# Reshaping a Three-Sided Interface: A Minibinder Against a Bacterial DNA Polymerase

The target is a DNA polymerase from Bacteria, and the chain shown may be only one domain of it. The binder is a 64-residue helical minibinder.

Target sequence: MESINIDIESFSSVDLSKCGVYRYASSPDFDILLFGYSVDGGDVHVVDLCQGEEIPADIVAALSDDSVIKWSYNNNFERVSLSNYFGTWFEPGNWRCTMVWAAYLGLPRSLEDVGAVLGLEKQKLSEGKDLIRYFCVPCKPTKANGGRTRNLPGHDREKWERFKAYTGTADAVCIKLREGIRSGILSGG

Starting binder sequence: GVKAELKRIKPQAPDRVRRLITFLVNRAEGQDVYDPNADVDGLIDQLNDDQVRDIIVDVRDVTQ

Modelled complex:
Amino acid sequence: MESINIDIESFSSVDLSKCGVYRYASSPDFDILLFGYSVDGGDVHVVDLCQGEEIPADIVAALSDDSVIKWSYNNNFERVSLSNYFGTWFEPGNWRCTMVWAAYLGLPRSLEDVGAVLGLEKQKLSEGKDLIRYFCVPCKPTKANGGRTRNLPGHDREKWERFKAYTGTADAVCIKLREGIRSGILSGG
Amino acid sequence: GVKAELKRIKPQAPDRVRRLITFLVNRAEGQDVYDPNADVDGLIDQLNDDQVRDIIVDVRDVTQ
């Protein structure tokens, strides 16, 4: 194992855009919902942590292995979130940000823009944003939802299955971007 | 500390690296749009040390 691509989906009542990832991941209600990964650019695997699936032991070990490069889009989010989840601070030295490298090389920087360049369906990426808002952000209590402030997989199984599929698609986009980045590093120098 | 280090690195860096630093600082301030006229040193002062350290690591990643 030389590298792993990581993509997580999480919940927190803290507003990530206002407070940043350190406060977001430190919230008492912080939870990681889905763990997507790909070893050496291989097939994408999505671990459903909400249903009690476990991250494989060799993958957990890779997070702390300095010989393994950990790639993710907006990498600071995954590194800090996983550090809080495992209770072990992951030093940034062998973590790489796909977004940072895309910006450095002059490639498109958002997943939506990268998806368009790679020919991925814009509708699937837009649906992913709605699913993130549904599962990852608190909802308003209503009579219709029984007063709940958080949507769980049991509240809409069809949305949950689409959310898992979205996570796999987003990770595949990041893998393709990383392959373009690796080619650009080798040729551009 | 780390803010002074980032401010020192920026003027010595090649143009491509300076643009990356400007992008990362703007994004850390929560801006969705890159502003090439932003007061980058002023924005660096508004960040916390963990944010600045992460930017330095990101810059070193592409320069090594």

The site on the target poses a mixed chemical problem. Its helices offer a greasy patch around M99, V100, W101, A103 and Y104, with S17, K18, C19 and Y22 nearby. Strands contribute W71, W95, R96 and C97, and loops add G20, N74, W89, E91, P92 and G93. A binder therefore has to cover broad aromatic rings, satisfy charges of both signs (R79 and R96 against E91), and deal with exposed backbone, all with one small surface.

Every pose and every shift in binding described here is a computer's prediction; none has been tested at the bench. Each variant is compared with the parent, meaning the best design so far, and replaces it only if the modelled interface improves.

## 1. L20M/L24I/D54Y

This variant makes two changes in helix 2, L20M and L24I, and one in helix 4, D54Y. The modelled interface deteriorates, so the starting design remains the parent. Neither protein settles into a placement the model trusts, so no contact can be assigned to these residues before or after. The helix 2 changes swap one greasy side chain for another, while D54Y trades a negative charge for a large aromatic ring. The contacts cannot say which of them matters.

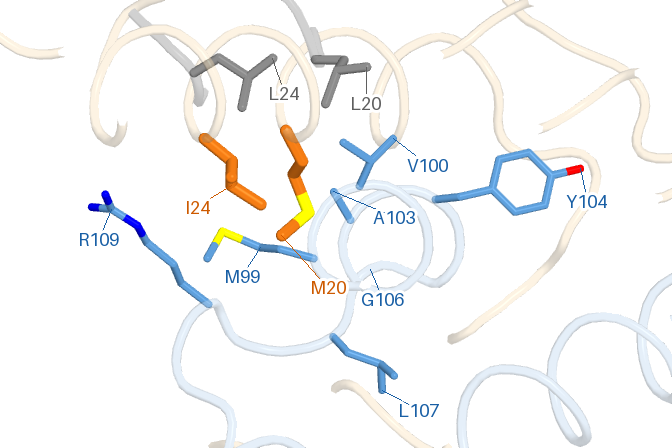
Close-up of L20M and L24I near target residues M99, V100, A103 and Y104, with the old side chains in gray, the new ones in orange and the target in blue. Each close-up shows one of several predicted models, with close polar atoms joined by dashes; the description keeps to bonds found in a majority of the models.

## 2. F23W/G30R

Here F23W alters helix 2 and G30R alters the loop that follows it. The modelled interface improves greatly, and the variant becomes the parent. The complex now has a trusted placement, in which the binder's W23 lies against the target's M99, A103 and R109. R30 makes no steady contact. A likely reason for the gain is that tryptophan offers more nonpolar surface than phenylalanine to M99 and A103, but the two changes arrive together and their shares cannot be separated.

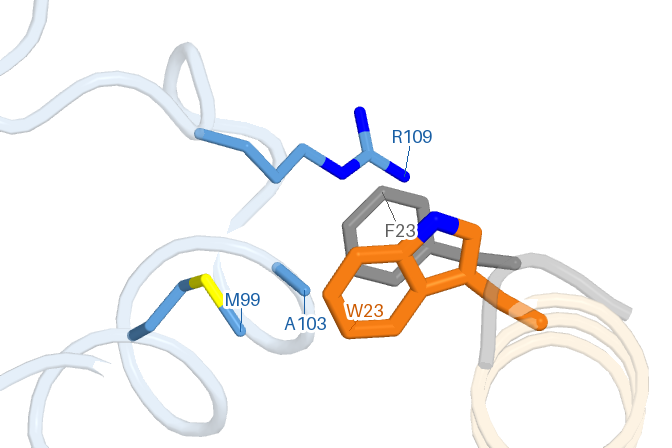
Close-up of F23W beside target residues M99, A103 and R109.

## 3. R53V/D58I

Both changes, R53V and D58I, fall in helix 4. The modelled interface deteriorates sharply, and the parent stays. In the parent, the binder's R53 forms a salt bridge with the target's E91, and D58 rests against V100. In the variant the model no longer finds a dependable placement, so both contacts disappear. Valine carries no charge to pair with E91, which probably contributes. Isoleucine might look like a natural neighbor for V100, yet it brings no rescue in this pairing.

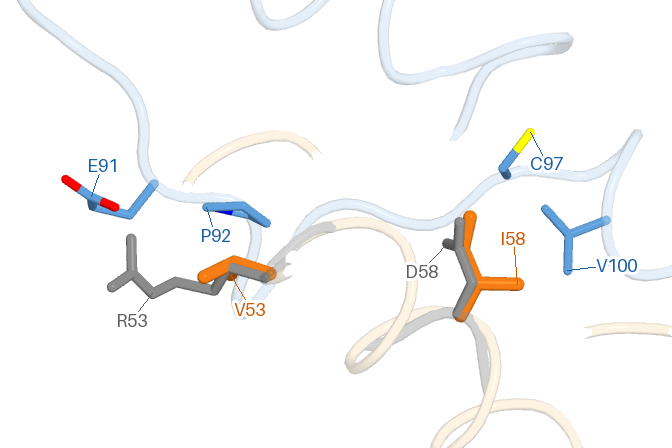
Close-up of R53V and D58I, laid onto the earlier pose, near target residues E91, P92, C97 and V100.

## 4. P11R/R16Q/Q46E

This variant combines P11R in helix 1, R16Q in helix 2 and Q46E in helix 3. The modelled interface deteriorates sharply, and the parent is kept. The local contacts look harmless: R16 already lies against the target's Y104, and Q16 keeps that contact while its side chain adds a hydrogen bond to Y104's backbone. Positions 11 and 46 have no steady target contact in either version. The contacts therefore do not explain the loss, and the three changes cannot be told apart here.

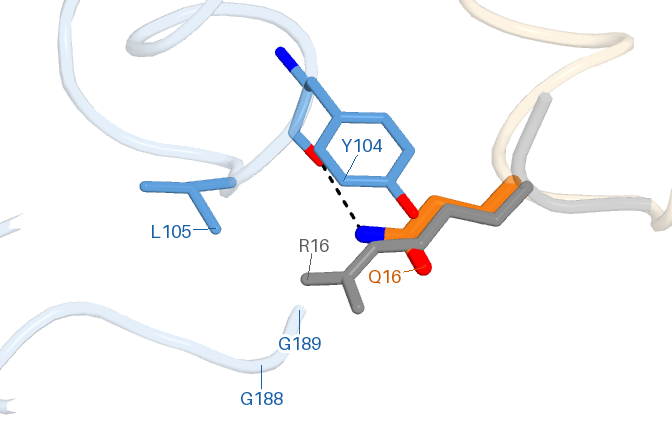
Close-up of R16Q beside target residues Y104, L105, G188 and G189.

## 5. D58P/D61I

Two neighboring parts of helix 4 change, through D58P and D61I. The modelled interface deteriorates sharply, leaving the parent in place. Before the change, D58 sits against the target's V100, while D61 does several jobs: a salt bridge with R96, a hydrogen bond to W101, and contact with both residues. Afterwards no reliable placement remains. Isoleucine cannot offer R96 a negative charge, a plausible part of the problem. Proline is also a poor fit within most helices, so the blame cannot be assigned to one change.

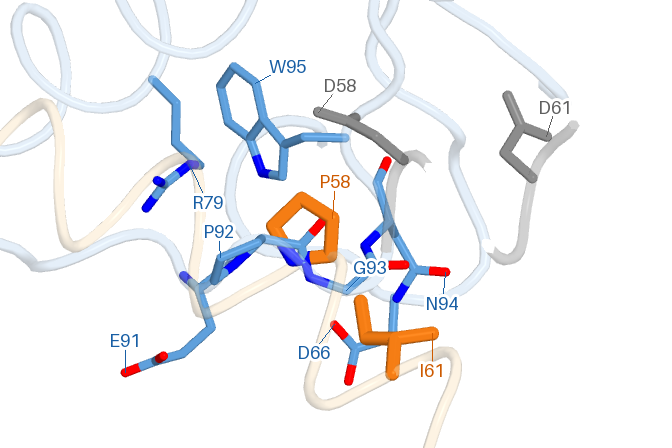
Close-up of D58P and D61I, laid onto the earlier pose, near target residues E91, P92, G93 and W95.

## 6. V57F/D61T

V57F and D61T again alter helix 4. The modelled interface deteriorates sharply, and the parent carries on. In the parent, V57 touches the target's P92, and D61 holds R96 and W101 as described above. The variant has no placement that can be trusted. Threonine can still form hydrogen bonds but has no charge, so the lost pairing with R96 may weigh here. Whether the larger ring at position 57 also does harm is left open.

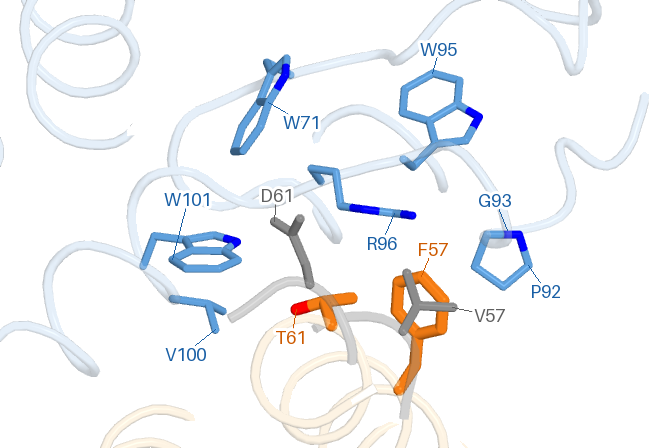
Close-up of V57F and D61T near target residues P92, G93, R96 and W101.

## 7. N48T/D61W

N48T lies in the loop before helix 4, and D61W lies within that helix. The modelled interface deteriorates sharply, so the parent is unchanged. N48 only grazes the target's Y22, whereas D61 is engaged with R96 and W101. With both replaced, the predicted placement is no longer dependable. Tryptophan could in principle suit an aromatic neighborhood, but it cannot supply the negative charge that R96 meets in the parent, which is the likelier liability.

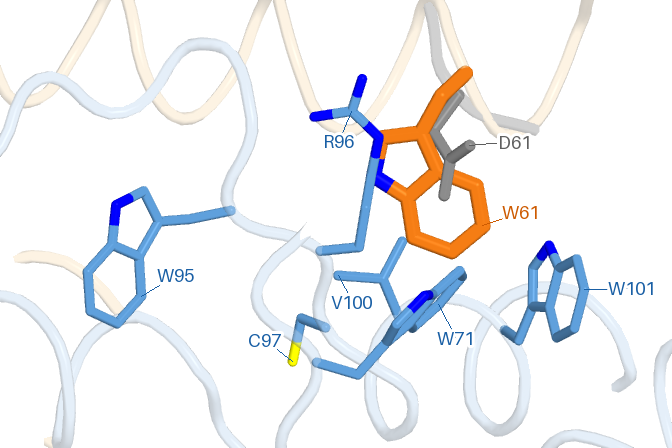
Close-up of D61W near target residues W71, W95, R96 and W101.

## 8. R53L/D58E/V62F

Three helix 4 residues change together: R53L, D58E and V62F. The modelled interface deteriorates sharply, and the parent holds. Its R53 pairs with the target's E91, its D58 rests on V100, and its V62 fills in against W101 and Y104. None of these contacts survives in a trustworthy placement. D58E preserves the negative charge, so keeping charge at 58 is not enough to save this combination. As with R53V, the loss of a positive partner for E91 may be part of the cause.

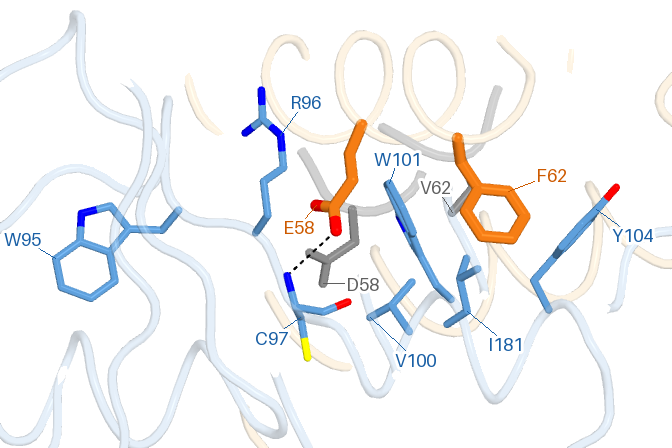
Close-up of D58E and V62F near target residues V100, W101 and Y104.

## 9. R8E/D15E/R16Q

R8E sits in helix 1, while D15E and R16Q sit in helix 2. The modelled interface improves, and this variant becomes the parent. E8 and E15 make no steady contact with the target, like the residues they replace. Q16 stays against the target's Y104 and gains a side-chain hydrogen bond to its backbone, a role that suits a polar, uncharged side chain. Elsewhere, the binder's D54 gains a hydrogen bond to N76. The same Q16 contacts appear in the losing P11R/R16Q/Q46E variant, so they do not guarantee a gain, but R16Q is clearly compatible with one.

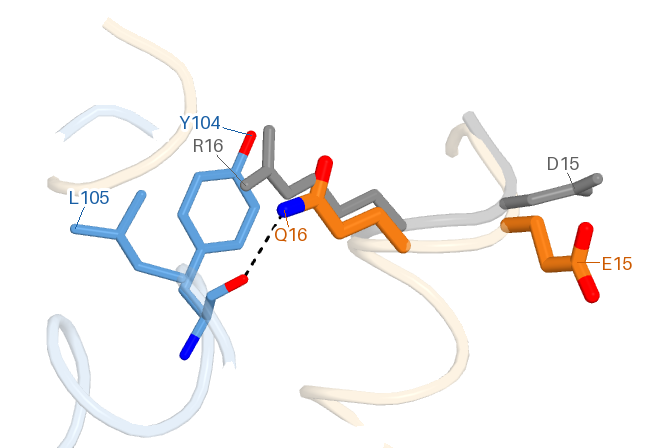
Close-up of D15E and R16Q near target residues Y104 and L105.

## 10. R30M/D54N/D61N

This variant joins R30M in the loop after helix 2 to D54N and D61N in helix 4. The modelled interface is essentially unchanged, so the parent is retained. M30 touches the target's G20, just as R30 does. N54 keeps its contact with N76 but loses the hydrogen bond there, the contact with P92 and the salt bridge with R79. N61 still touches R96 but gives up the salt bridge and its contacts with W101. V57 picks up G93. The contacts do not show why such visible losses cost so little overall.

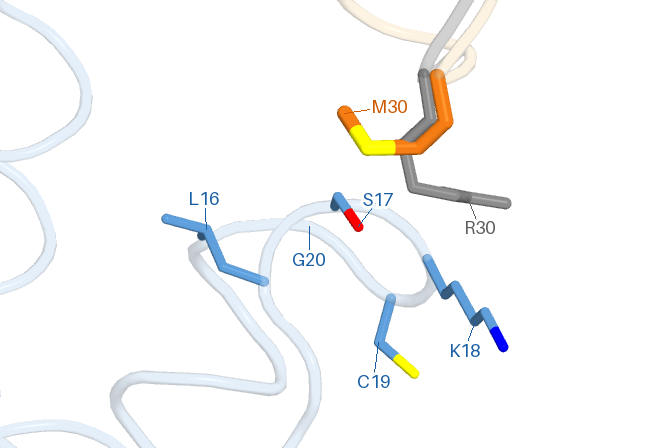
Close-up of R30M near target residues S17, K18, C19 and G20.

## 11. L20W/Q51I

L20W changes helix 2 and Q51I changes helix 4. The modelled interface deteriorates sharply, and the parent remains. There, L20 nestles against the target's V100 and Y104, while Q51 touches Y22. The variant loses a dependable placement altogether. One plausible reason is size: tryptophan is much larger than leucine and may not fit where L20 does. Q51I also swaps a polar side chain for a greasy one, so its share in the loss stays unknown.

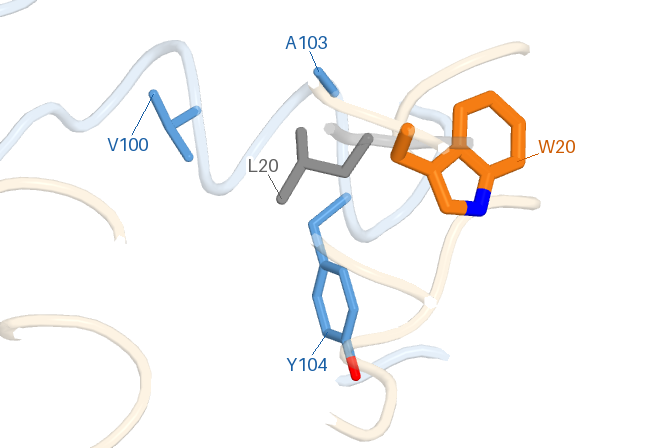
Close-up of L20W, laid onto the earlier pose, near target residues V100, A103 and Y104.

## 12. R30Y/D50Q/Q51I

R30Y falls in the loop, with D50Q and Q51I near the start of helix 4. The modelled interface deteriorates sharply, and the parent is kept. Its D50 is a hub: it hydrogen-bonds to the target's Y22 and W89, touches both, and forms a salt bridge with R79, despite lying near the like-charged E91. R30 touches G20, and Q51 touches Y22. No reliable placement is left in the variant. Glutamine can still hydrogen-bond but cannot pair its charge with R79, which may be the costly difference.

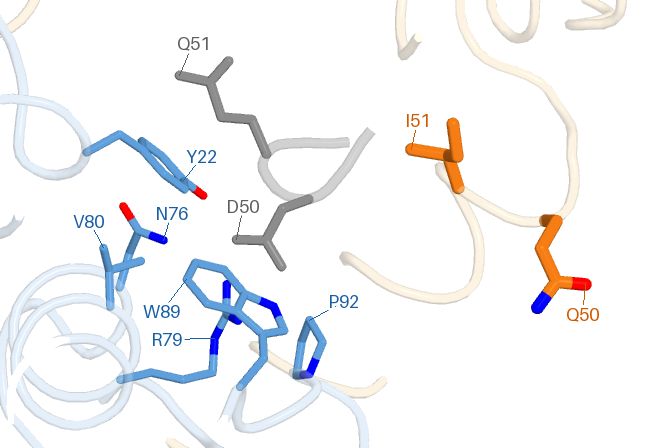
Close-up of D50Q and Q51I, laid onto the earlier pose, near target residues Y22, R79, W89 and P92.

## 13. L24M/D50Y

L24M lies in helix 2 and D50Y in helix 4. The modelled interface deteriorates sharply, leaving the parent as it was. L24 makes only fleeting contact with the target's V100, while D50 holds Y22, W89 and R79. The variant has no placement worth trusting. Tyrosine, like glutamine before it, lacks the negative charge that faces R79, and this is a reasonable suspect. L24M is a milder substitution, but it is not tested apart from its partner.

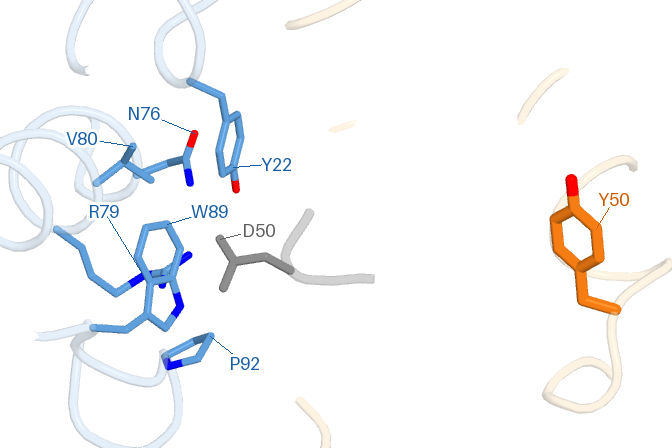
Close-up of D50Y, laid onto the earlier pose, near target residues Y22, N76, R79 and W89.

## 14. R53M/D58L

R53M and D58L return to the middle of helix 4. The modelled interface deteriorates sharply, so the parent stands. In this parent R53 has only a light touch on the target's E91 and P92, and D58 rests against V100. Both contacts vanish along with any trusted placement. Methionine and leucine are both uncharged, and losing the positive charge near E91 may hurt, as with valine and leucine at position 53. Every replacement of R53 so far has come with a change at D58, so the two effects remain entangled.

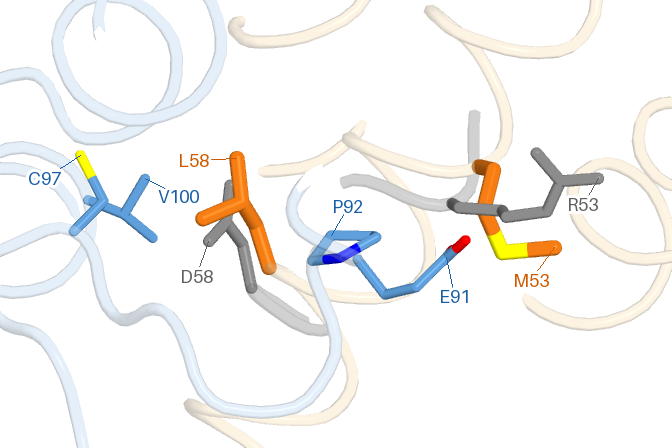
Close-up of R53M and D58L near target residues E91, P92, C97 and V100.

## 15. P14D/D54A

P14D sits in the loop before helix 2, and D54A sits in helix 4. The modelled interface improves, and the variant becomes the parent. Position 14 has no steady target contact before or after. A54 keeps its contact with the target's P92 but abandons N76 and the salt bridge with R79. Meanwhile the binder's loop draws closer: E29 and Q31 form backbone-to-backbone hydrogen bonds with G20 and S17, and D32 touches S17. These new contacts may offset what D54 gives up, though nothing shows which change brings them about.

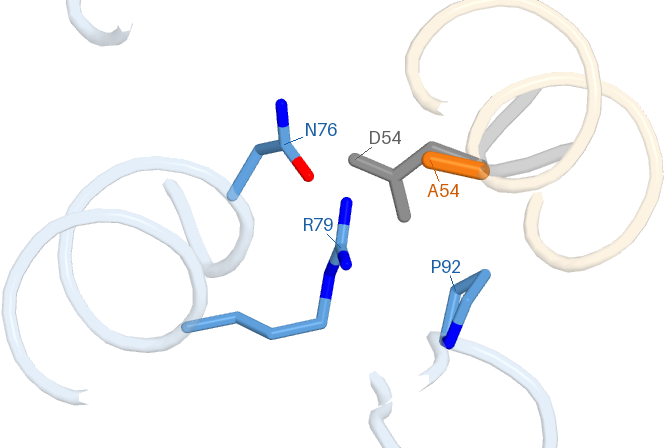
Close-up of D54A near target residues N76, R79 and P92.

## 16. D32Q/D58I/D61I

D32Q alters the loop after helix 2, while D58I and D61I alter helix 4. The modelled interface deteriorates sharply, and the parent is retained. In it, D32 bonds to the target's S17 backbone to backbone and touches both S17 and K18; D58 meets V100, and D61 holds R96 and W101. The variant keeps no dependable placement. Isoleucine at 61 again removes the charge that pairs with R96, a likely contributor, but the effect of D32Q cannot be read separately.

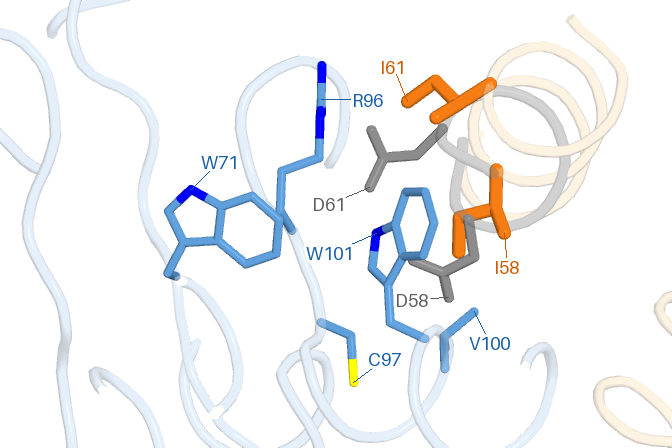
Close-up of D58I and D61I, laid onto the earlier pose, near target residues R96, V100 and W101.

## 17. R30E/D61N

R30E changes the loop and D61N changes helix 4. The modelled interface deteriorates, and the parent is kept. Its R30 side chain hydrogen-bonds to the backbone of the target's K18 and lies against that residue. E30 instead touches L16 and hydrogen-bonds to N74, while the loop contacts of E29, Q31 and D32 with G20 and S17 are lost. N61 keeps only its contact with R96, and V57 gains G93. The new contacts probably do not repay the lost ones, but the two changes are not separated.

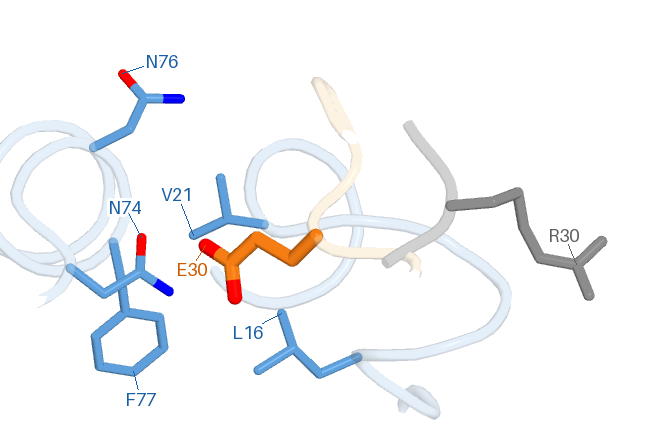
Close-up of R30E, with the old binder laid onto the new pose, near target residues L16, N74 and N76.

## The resulting design

The best design is the P14D/D54A variant, which also carries F23W, G30R, R8E, D15E and R16Q. Its predicted interface is far better than that of the starting design, and its modelled placement is a confident one. Whether it binds in reality is unknown.

Final binder sequence: GVKAELKEIKPQADEQVRRLITWLVNRAERQDVYDPNADVDGLIDQLNDDQVRAIIVDVRDVTQ

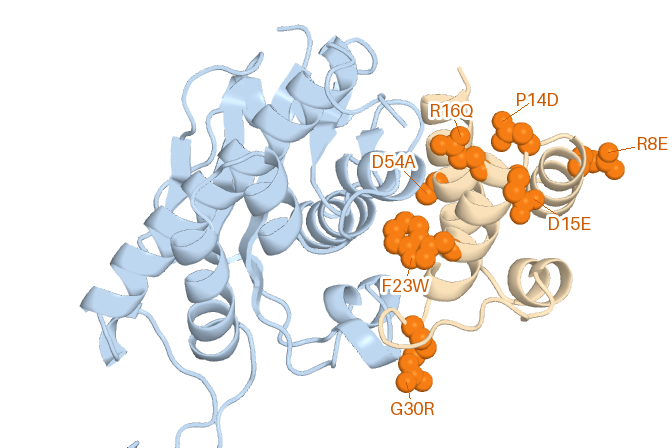
The whole final complex, with the target in pale blue, the binder in pale orange and the side chains that differ from the start as orange spheres.

## What this target wants from a binder

The predictions favor a binder that meets the site on three fronts. Helix 2 covers the greasy patch. W23 lies against M99 and A103, and L20 fits V100 and Y104; a large aromatic is favored at 23, but the one trial of tryptophan at 20 fares badly, alongside Q51I. At 16, a polar, uncharged glutamine can reach Y104's backbone.

Helix 4 supplies matched charges. An acid at 50 faces R79, Y22 and W89, and both uncharged replacements go with large losses. A basic residue at 53 suits E91, although it is never changed without D58. An acid at 61 suits R96 and W101: isoleucine, threonine and tryptophan all accompany sharp losses, while asparagine appears once with no net change and once with a loss. D58 is best left alone, since even glutamate fails in combination. Small side chains at 54 and 57 sit well against P92, and a modest greasy one at 62 suits W101 and Y104. At 54 the acid is dispensable in the company of P14D, despite its contacts.

The loop from 29 to 32 works largely through its backbone, along S17 and G20. Arginine at 30 adds a bond to K18's backbone; methionine seems tolerable, while glutamate and tyrosine appear only in losing combinations.

What to avoid, on these predictions, is stripping charge from helix 4 or adding bulk where a small side chain already fits. Doubt remains wherever changes came together, which is everywhere here, so single changes at 53, 58 and 61 would teach the most.